The target is an Lrp/AsnC family transcriptional regulator from Desulfovibrionaceae.

Target sequence: MAIIGIILHTLKDKTDEVRAKVEATDDMQVYGLHEEKYLVVVGEMPSETLEKRLEKWEKTDGVLAVYTTYVNVEDEQD

Starting antibody Fv, numbered sequentially along each chain (H: heavy, L: light; target residues have no prefix): VH: EVKLEESGGGLVQPGGSMKLSCVASGFTDEPPLVNWVRQSPEKGLEWVAEILSVLGLRVTYYAESVKGRFTISSDKSKRSVYLQMNNLRAEDTGIYFCSLDKNDDDYWGQGTLVTVSS VL: QAVVTQESALTTSPGETVTLTCRSSTGAVTEKHDPNWVQEKPDHLFTGLIGGTSHRNPGVPARFSGSLIGDKAALTITGAQTDDEAIYFCALRYGRIIVFGGGTKLTVL

All structures here are computed, and the effect of each swap is inferred from a predicted interface rather than measured.

## Design 1

H:Asp101 forms a salt bridge with the target's Lys37 but sits near the like-charged Glu35, while L:Asp34 rests against Leu64. Is there any binding benefit from H:D101E/L:D34N?

Result: No predicted benefit, no harm. H:Glu101 keeps the bridge, avoids Glu35 and hydrogen-bonds to Tyr38, and L:Asn34 still meets Leu64. These tidier contacts bring no evident gain, so the starting antibody remains the current lead.

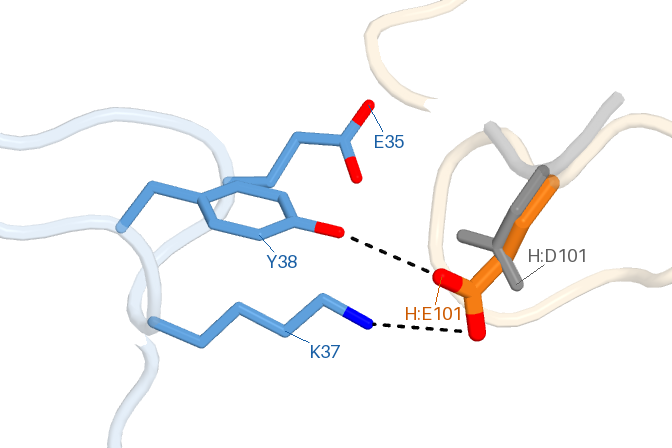
H:D101E, with the old side chain gray, the new one orange, and target Glu35, Lys37 and Tyr38 blue. Here and below, any dashes link polar atoms that lie close in one sampled model; the text follows the consensus of the predictions, so the two can differ.

## Design 2

L:K32L/L:R96Q replaces a lysine hydrogen-bonded to the backbone of Glu58 and Val63, and an arginine lying against Tyr67. True or false: this design and the current lead bind about equally?

Result: False; it is predicted to bind better and becomes the current lead. L:Leu32 settles against Leu11, Gly62 and Leu64, while L:Gln96 keeps Tyr67 and hydrogen-bonds to the Val66 backbone. The nonpolar packing, the new bond or both could be responsible.

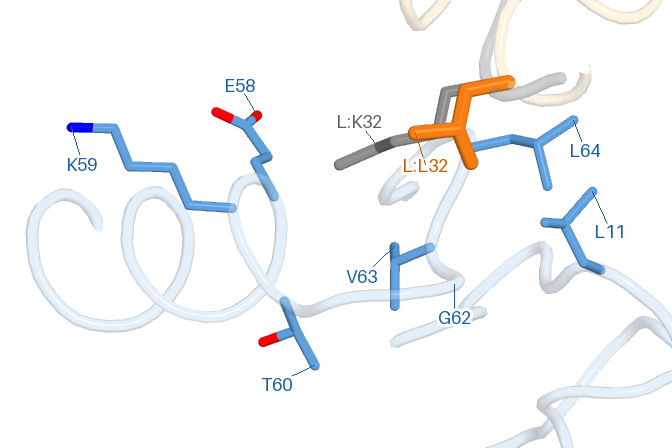
L:K32L among target Leu11, Glu58, Gly62, Val63 and Leu64.

## Design 3

H:Asn103 bonds through its backbone to Glu35, and L:Leu32 touches Leu11, Gly62 and Leu64. Is binding enhanced by H:N103R/L:L32F?

Result: No, predicted binding is greatly diminished. H:Arg103 keeps the bond and leans on Glu35, and L:Phe32 adds Val63. The ring may be too bulky for this patch, though the contacts alone do not explain the drop.

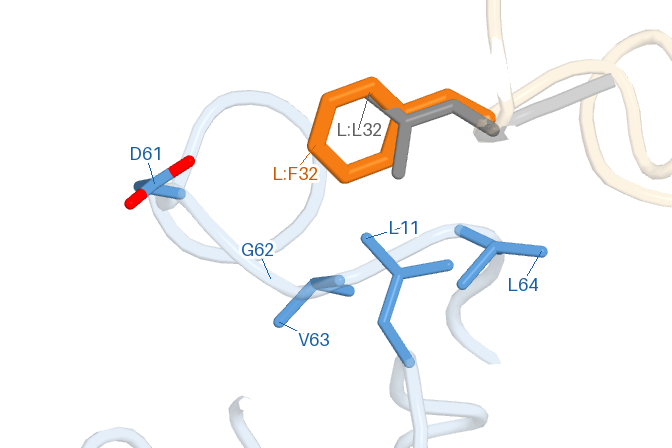
L:L32F beside target Leu11, Gly62, Val63 and Leu64.

## Design 4

H:Pro32 nestles against His34, Glu35 and Tyr38, and L:Asp34 against Leu64. Is H:P32L/L:D34E harmful or helpful to the complex?

Result: Harmful, in the prediction. L:Glu34 gains a hydrogen bond to His9 and a salt bridge to Lys37, but H:Leu32 finds no lasting contact, and H:Val54 loses Tyr38. Losing the proline's compact fit may outweigh the polar gains.

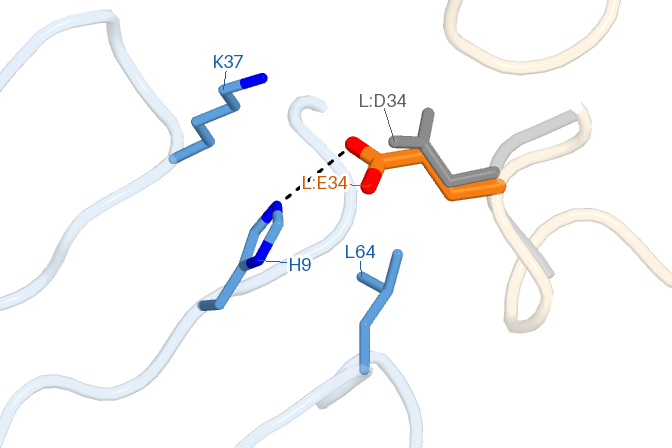
L:D34E with target His9, Lys37 and Leu64.

## Design 5

H:Asp104 forms salt bridges with Lys12 and Lys37, and L:Leu32 covers Leu11, Gly62 and Leu64. Does H:D104K/L:L32I make a stronger binder than the current lead, or a weaker one?

Result: A far weaker one, as modelled. H:Lys104 touches Lys12 but forfeits both bridges, while L:Ile32 keeps its patch and adds Val63. Charge reversal beside two lysines is a plausible cause, though neither swap is tested alone.

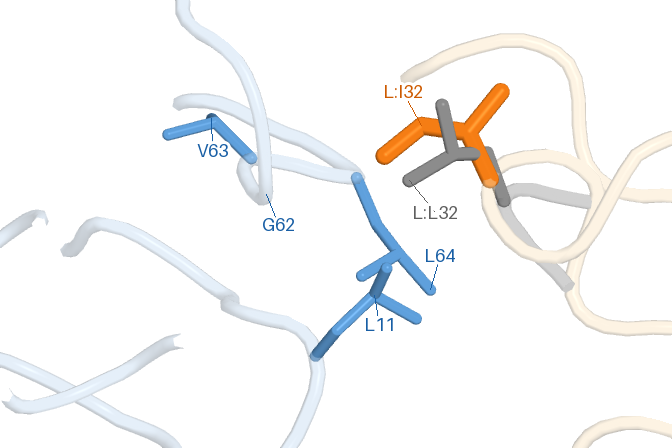
L:L32I against target Leu11, Gly62, Val63 and Leu64.

## Design 6

H:Asn103 has its backbone bond to Glu35, and L:Glu31 touches Leu11 near the like-charged Asp13. Does binding gain anything from H:N103H/L:E31W?

Result: Nothing; the pair is a large predicted liability. H:His103 keeps the bond and adds packing with Glu35, and L:Trp31 retains Leu11 without the charge conflict. These contacts leave the loss unexplained.

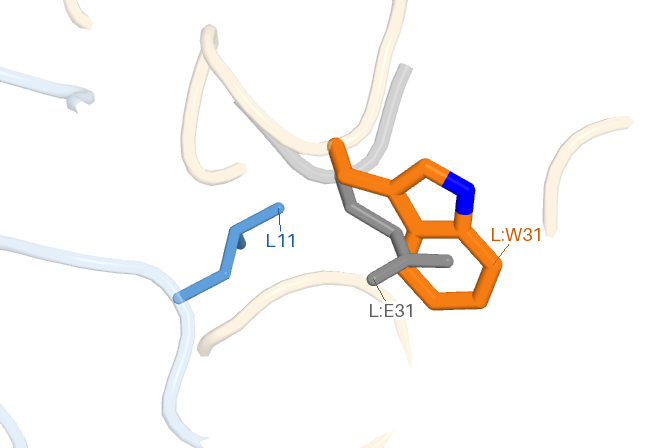
L:E31W next to target Leu11.

## Design 7

H:D101V removes the aspartate that pairs with Lys37 and sits close to Glu35. True or false: binding stays about the same?

Result: True, as predicted binding goes, and the current lead stands. H:Val101 makes no stable contact with the target. Losing an attraction and a repulsion together may roughly cancel out.

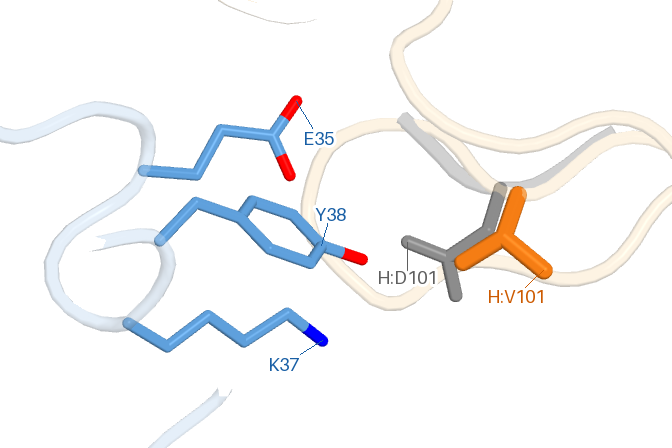
H:D101V near target Glu35, Lys37 and Tyr38.

## Design 8

H:Leu52 touches Ile7, Tyr38 and Tyr67, and H:Val54 touches Ile7, His34, Tyr38 and Val40. Does H:L52F/H:V54W enhance binding?

Result: No, computed binding falls sharply. H:Phe52 loses Tyr67, and H:Trp54 gives up Ile7 and Tyr38 while gaining Gly32 and a hydrogen bond to His34. Together, the large rings probably fit these target strands less well than the smaller aliphatic side chains.

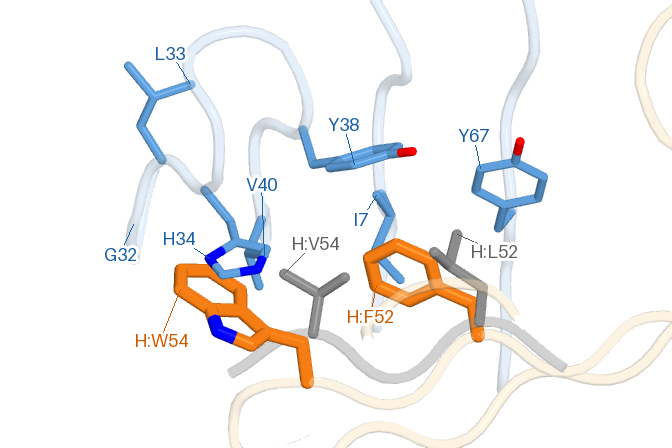
H:L52F/H:V54W over target Ile7, His34, Tyr38, Val40 and Tyr67.

## Design 9

H:Asp101 still pairs with Lys37 near Glu35, while L:Gly95 only grazes Leu64 and Ala65. Does H:D101E/L:G95R harm or help the complex?

Result: It is predicted to help, and both swaps join the current lead. H:Glu101 keeps Lys37 and avoids Glu35. L:Arg95 lies along Glu58 and hydrogen-bonds to the backbone of Glu58, Val63 and Leu64. Arginine's reach and multiple donors suit exposed carbonyls, which may explain why this pair improves where Design 1 does not, although L:G95R is never tried alone.

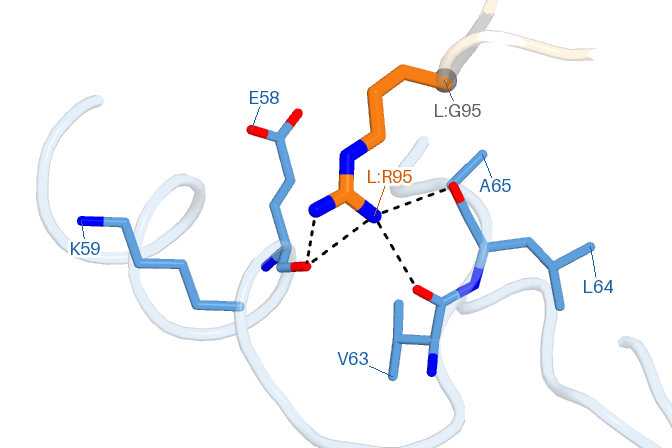
L:G95R with target Glu58, Val63, Leu64 and Ala65.

## Design 10

H:Leu52 meets Ile7, Tyr38 and Tyr67, and H:Leu55 meets Tyr31, Gly32, His34 and Val40. Which better describes H:L52N/H:L55N, a stronger binder or a weaker one?

Result: A much weaker predicted binder. H:Asn52 loses Tyr38, and H:Asn55 retains only Val40. Amides are costly to pull out of water, and this largely nonpolar surface likely offers little in return.

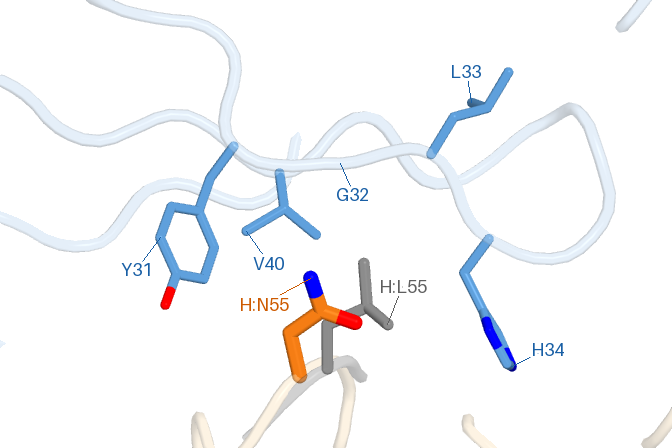
H:L55N beside target Tyr31, Gly32, His34 and Val40.

## Design 11

H:Lys102 forms a salt bridge with Glu35. Any binding benefit from H:K102R?

Result: Neither benefit nor harm is predicted, so the lysine stays. H:Arg102 only brushes Glu35, suggesting that this bridge contributes little.

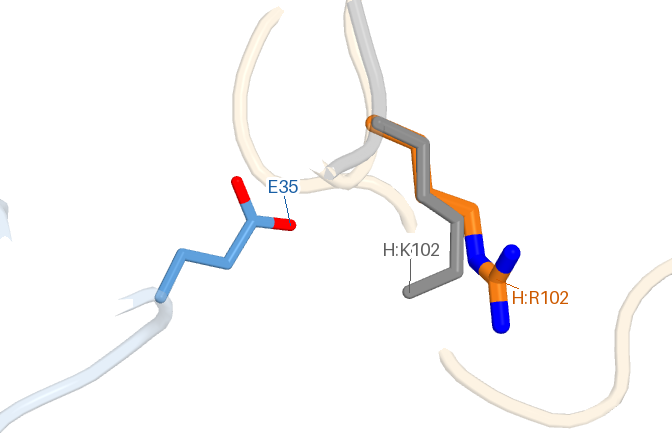
H:K102R near target Glu35.

## Design 12

H:L52V shortens the side chain touching Ile7, Tyr38 and Tyr67. The claim is that this design and the current lead bind about equally. True or false?

Result: False; it is expected to bind better and becomes the current lead. H:Val52 keeps only Tyr67, but H:Leu33 now touches Tyr38, H:Glu101 hydrogen-bonds to Tyr38, and H:Tyr61 bonds to the Thr68 backbone. Despite some lost packing at Tyr31 and His34, a smaller, still nonpolar residue may let its neighbours settle better.

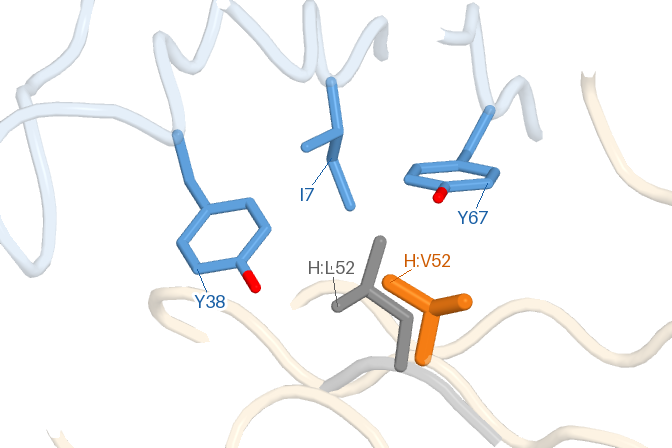
H:L52V with target Ile7, Tyr38 and Tyr67.

## Design 13

H:Asn103 makes a backbone bond to Glu35, and H:Asp104 bridges Lys12 and Lys37 close to that same glutamate. Is binding enhanced by H:N103P/H:D104K?

Result: No, modelled binding is greatly diminished. H:Pro103, which has no backbone NH, touches Glu35 without the bond, and H:Lys104 puts positive charge near Lys12. Either could hurt, but this second large loss involving H:D104K suggests that the acid matters.

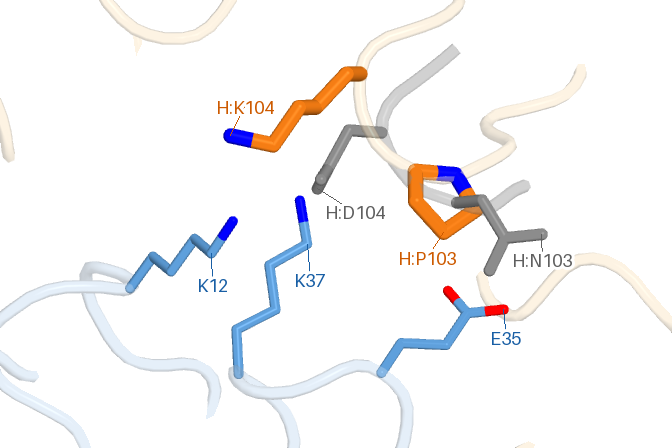
H:N103P/H:D104K among target Lys12, Glu35 and Lys37.

## Design 14

H:Asp104 pairs with Lys12 and Lys37, and L:Arg93 hydrogen-bonds to Tyr67. Is H:D104E/L:R93L harmful or helpful?

Result: Harmful to predicted binding. H:Glu104 preserves both bridges, while L:Leu93 trades the Tyr67 bond for contact with Leu64. The cost could lie in the missing bond or in the longer acid.

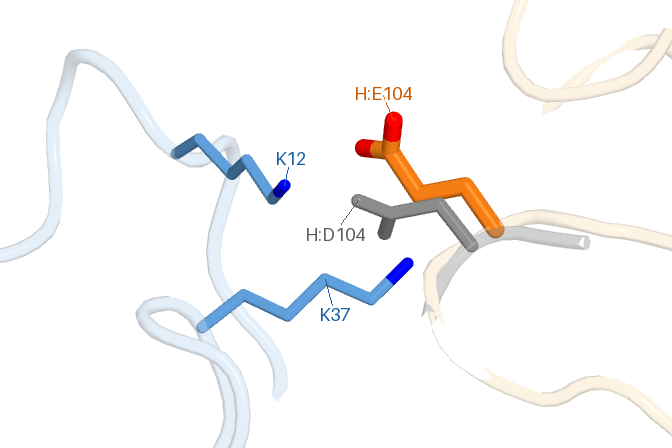
H:D104E with target Lys12 and Lys37.

## Design 15

H:N103R now comes alone, replacing the asparagine whose backbone bonds to Glu35. Is this a stronger binder than the current lead, or a weaker one?

Result: Neither; it is predicted to bind equivalently and is not kept. H:Arg103 adds packing with Glu35 and retains the bond, which belongs to the main chain. This points to L:L32F as the likelier problem in Design 3, although the current lead has since changed.

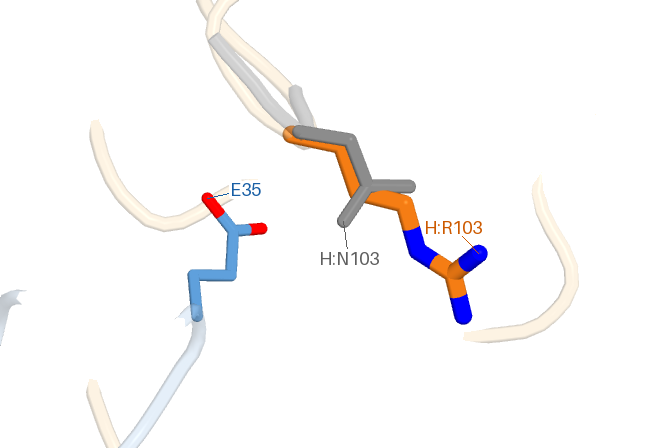
H:N103R beside target Glu35.

## Design 16

H:Leu55 contacts Gly32, His34 and Val40, and L:Leu32 contacts Leu11, Gly62 and Leu64. Does H:L55I/L:L32T offer any binding benefit?

Result: No benefit and no harm in the prediction, so both leucines stay. H:Ile55 adds Tyr31 and Leu33, while L:Thr32 loses Gly62. Both swaps may be tolerated, or their effects may offset each other.

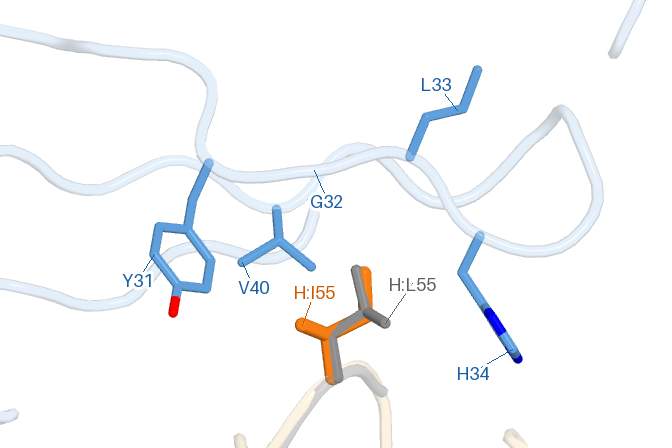
H:L55I against target Tyr31, Gly32, Leu33, His34 and Val40.

## What does this target want?

Design 12 is the best overall, carrying H:L52V/H:D101E/L:K32L/L:G95R/L:R96Q. It is predicted to bind far better than the starting antibody, through a confidently modelled interface.

Its sequence: VH: EVKLEESGGGLVQPGGSMKLSCVASGFTDEPPLVNWVRQSPEKGLEWVAEIVSVLGLRVTYYAESVKGRFTISSDKSKRSVYLQMNNLRAEDTGIYFCSLEKNDDDYWGQGTLVTVSS VL: QAVVTQESALTTSPGETVTLTCRSSTGAVTELHDPNWVQEKPDHLFTGLIGGTSHRNPGVPARFSGSLIGDKAALTITGAQTDDEAIYFCALRYRQIIVFGGGTKLTVL

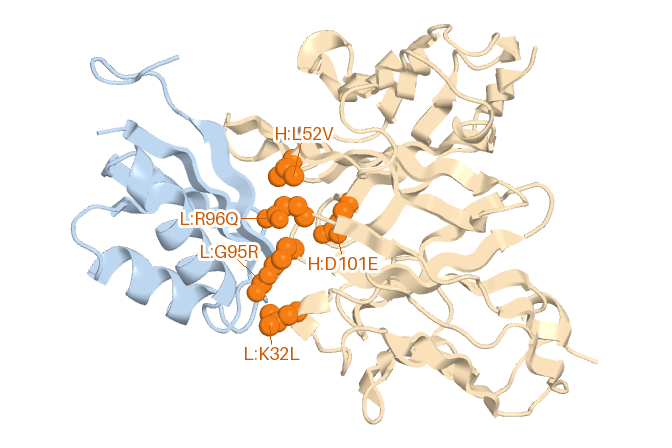
The final complex, with the target pale blue, the binder pale orange and side chains that differ from the start as orange spheres.

The predictions favor modest aliphatic side chains on the target strands bearing Ile7, Tyr38, Val40 and Tyr67. H:Val52, H:Val54, H:Leu55, H:Leu57 and H:Val59 supply them, flanked by H:Pro32 and H:Tyr61. They also favor an acid facing Lys12 and Lys37, as H:Asp104 provides, whereas H:101, H:102 and H:103 each tolerate a substitution.

In the light chain, the favored combination puts nonpolar L:Leu32 against Leu11 and Leu64. Long polar side chains supply the hydrogen bonds: L:Arg95 and L:Gln96 to the target's backbone, and L:Arg93 to Tyr67.

The warnings all come from paired swaps, so individual blame is uncertain. The predictions disfavor large rings at H:52 with H:54, amides at H:52 with H:55, lysine at H:104, aromatics at L:31 or L:32, and leucine in place of H:Pro32 or L:Arg93.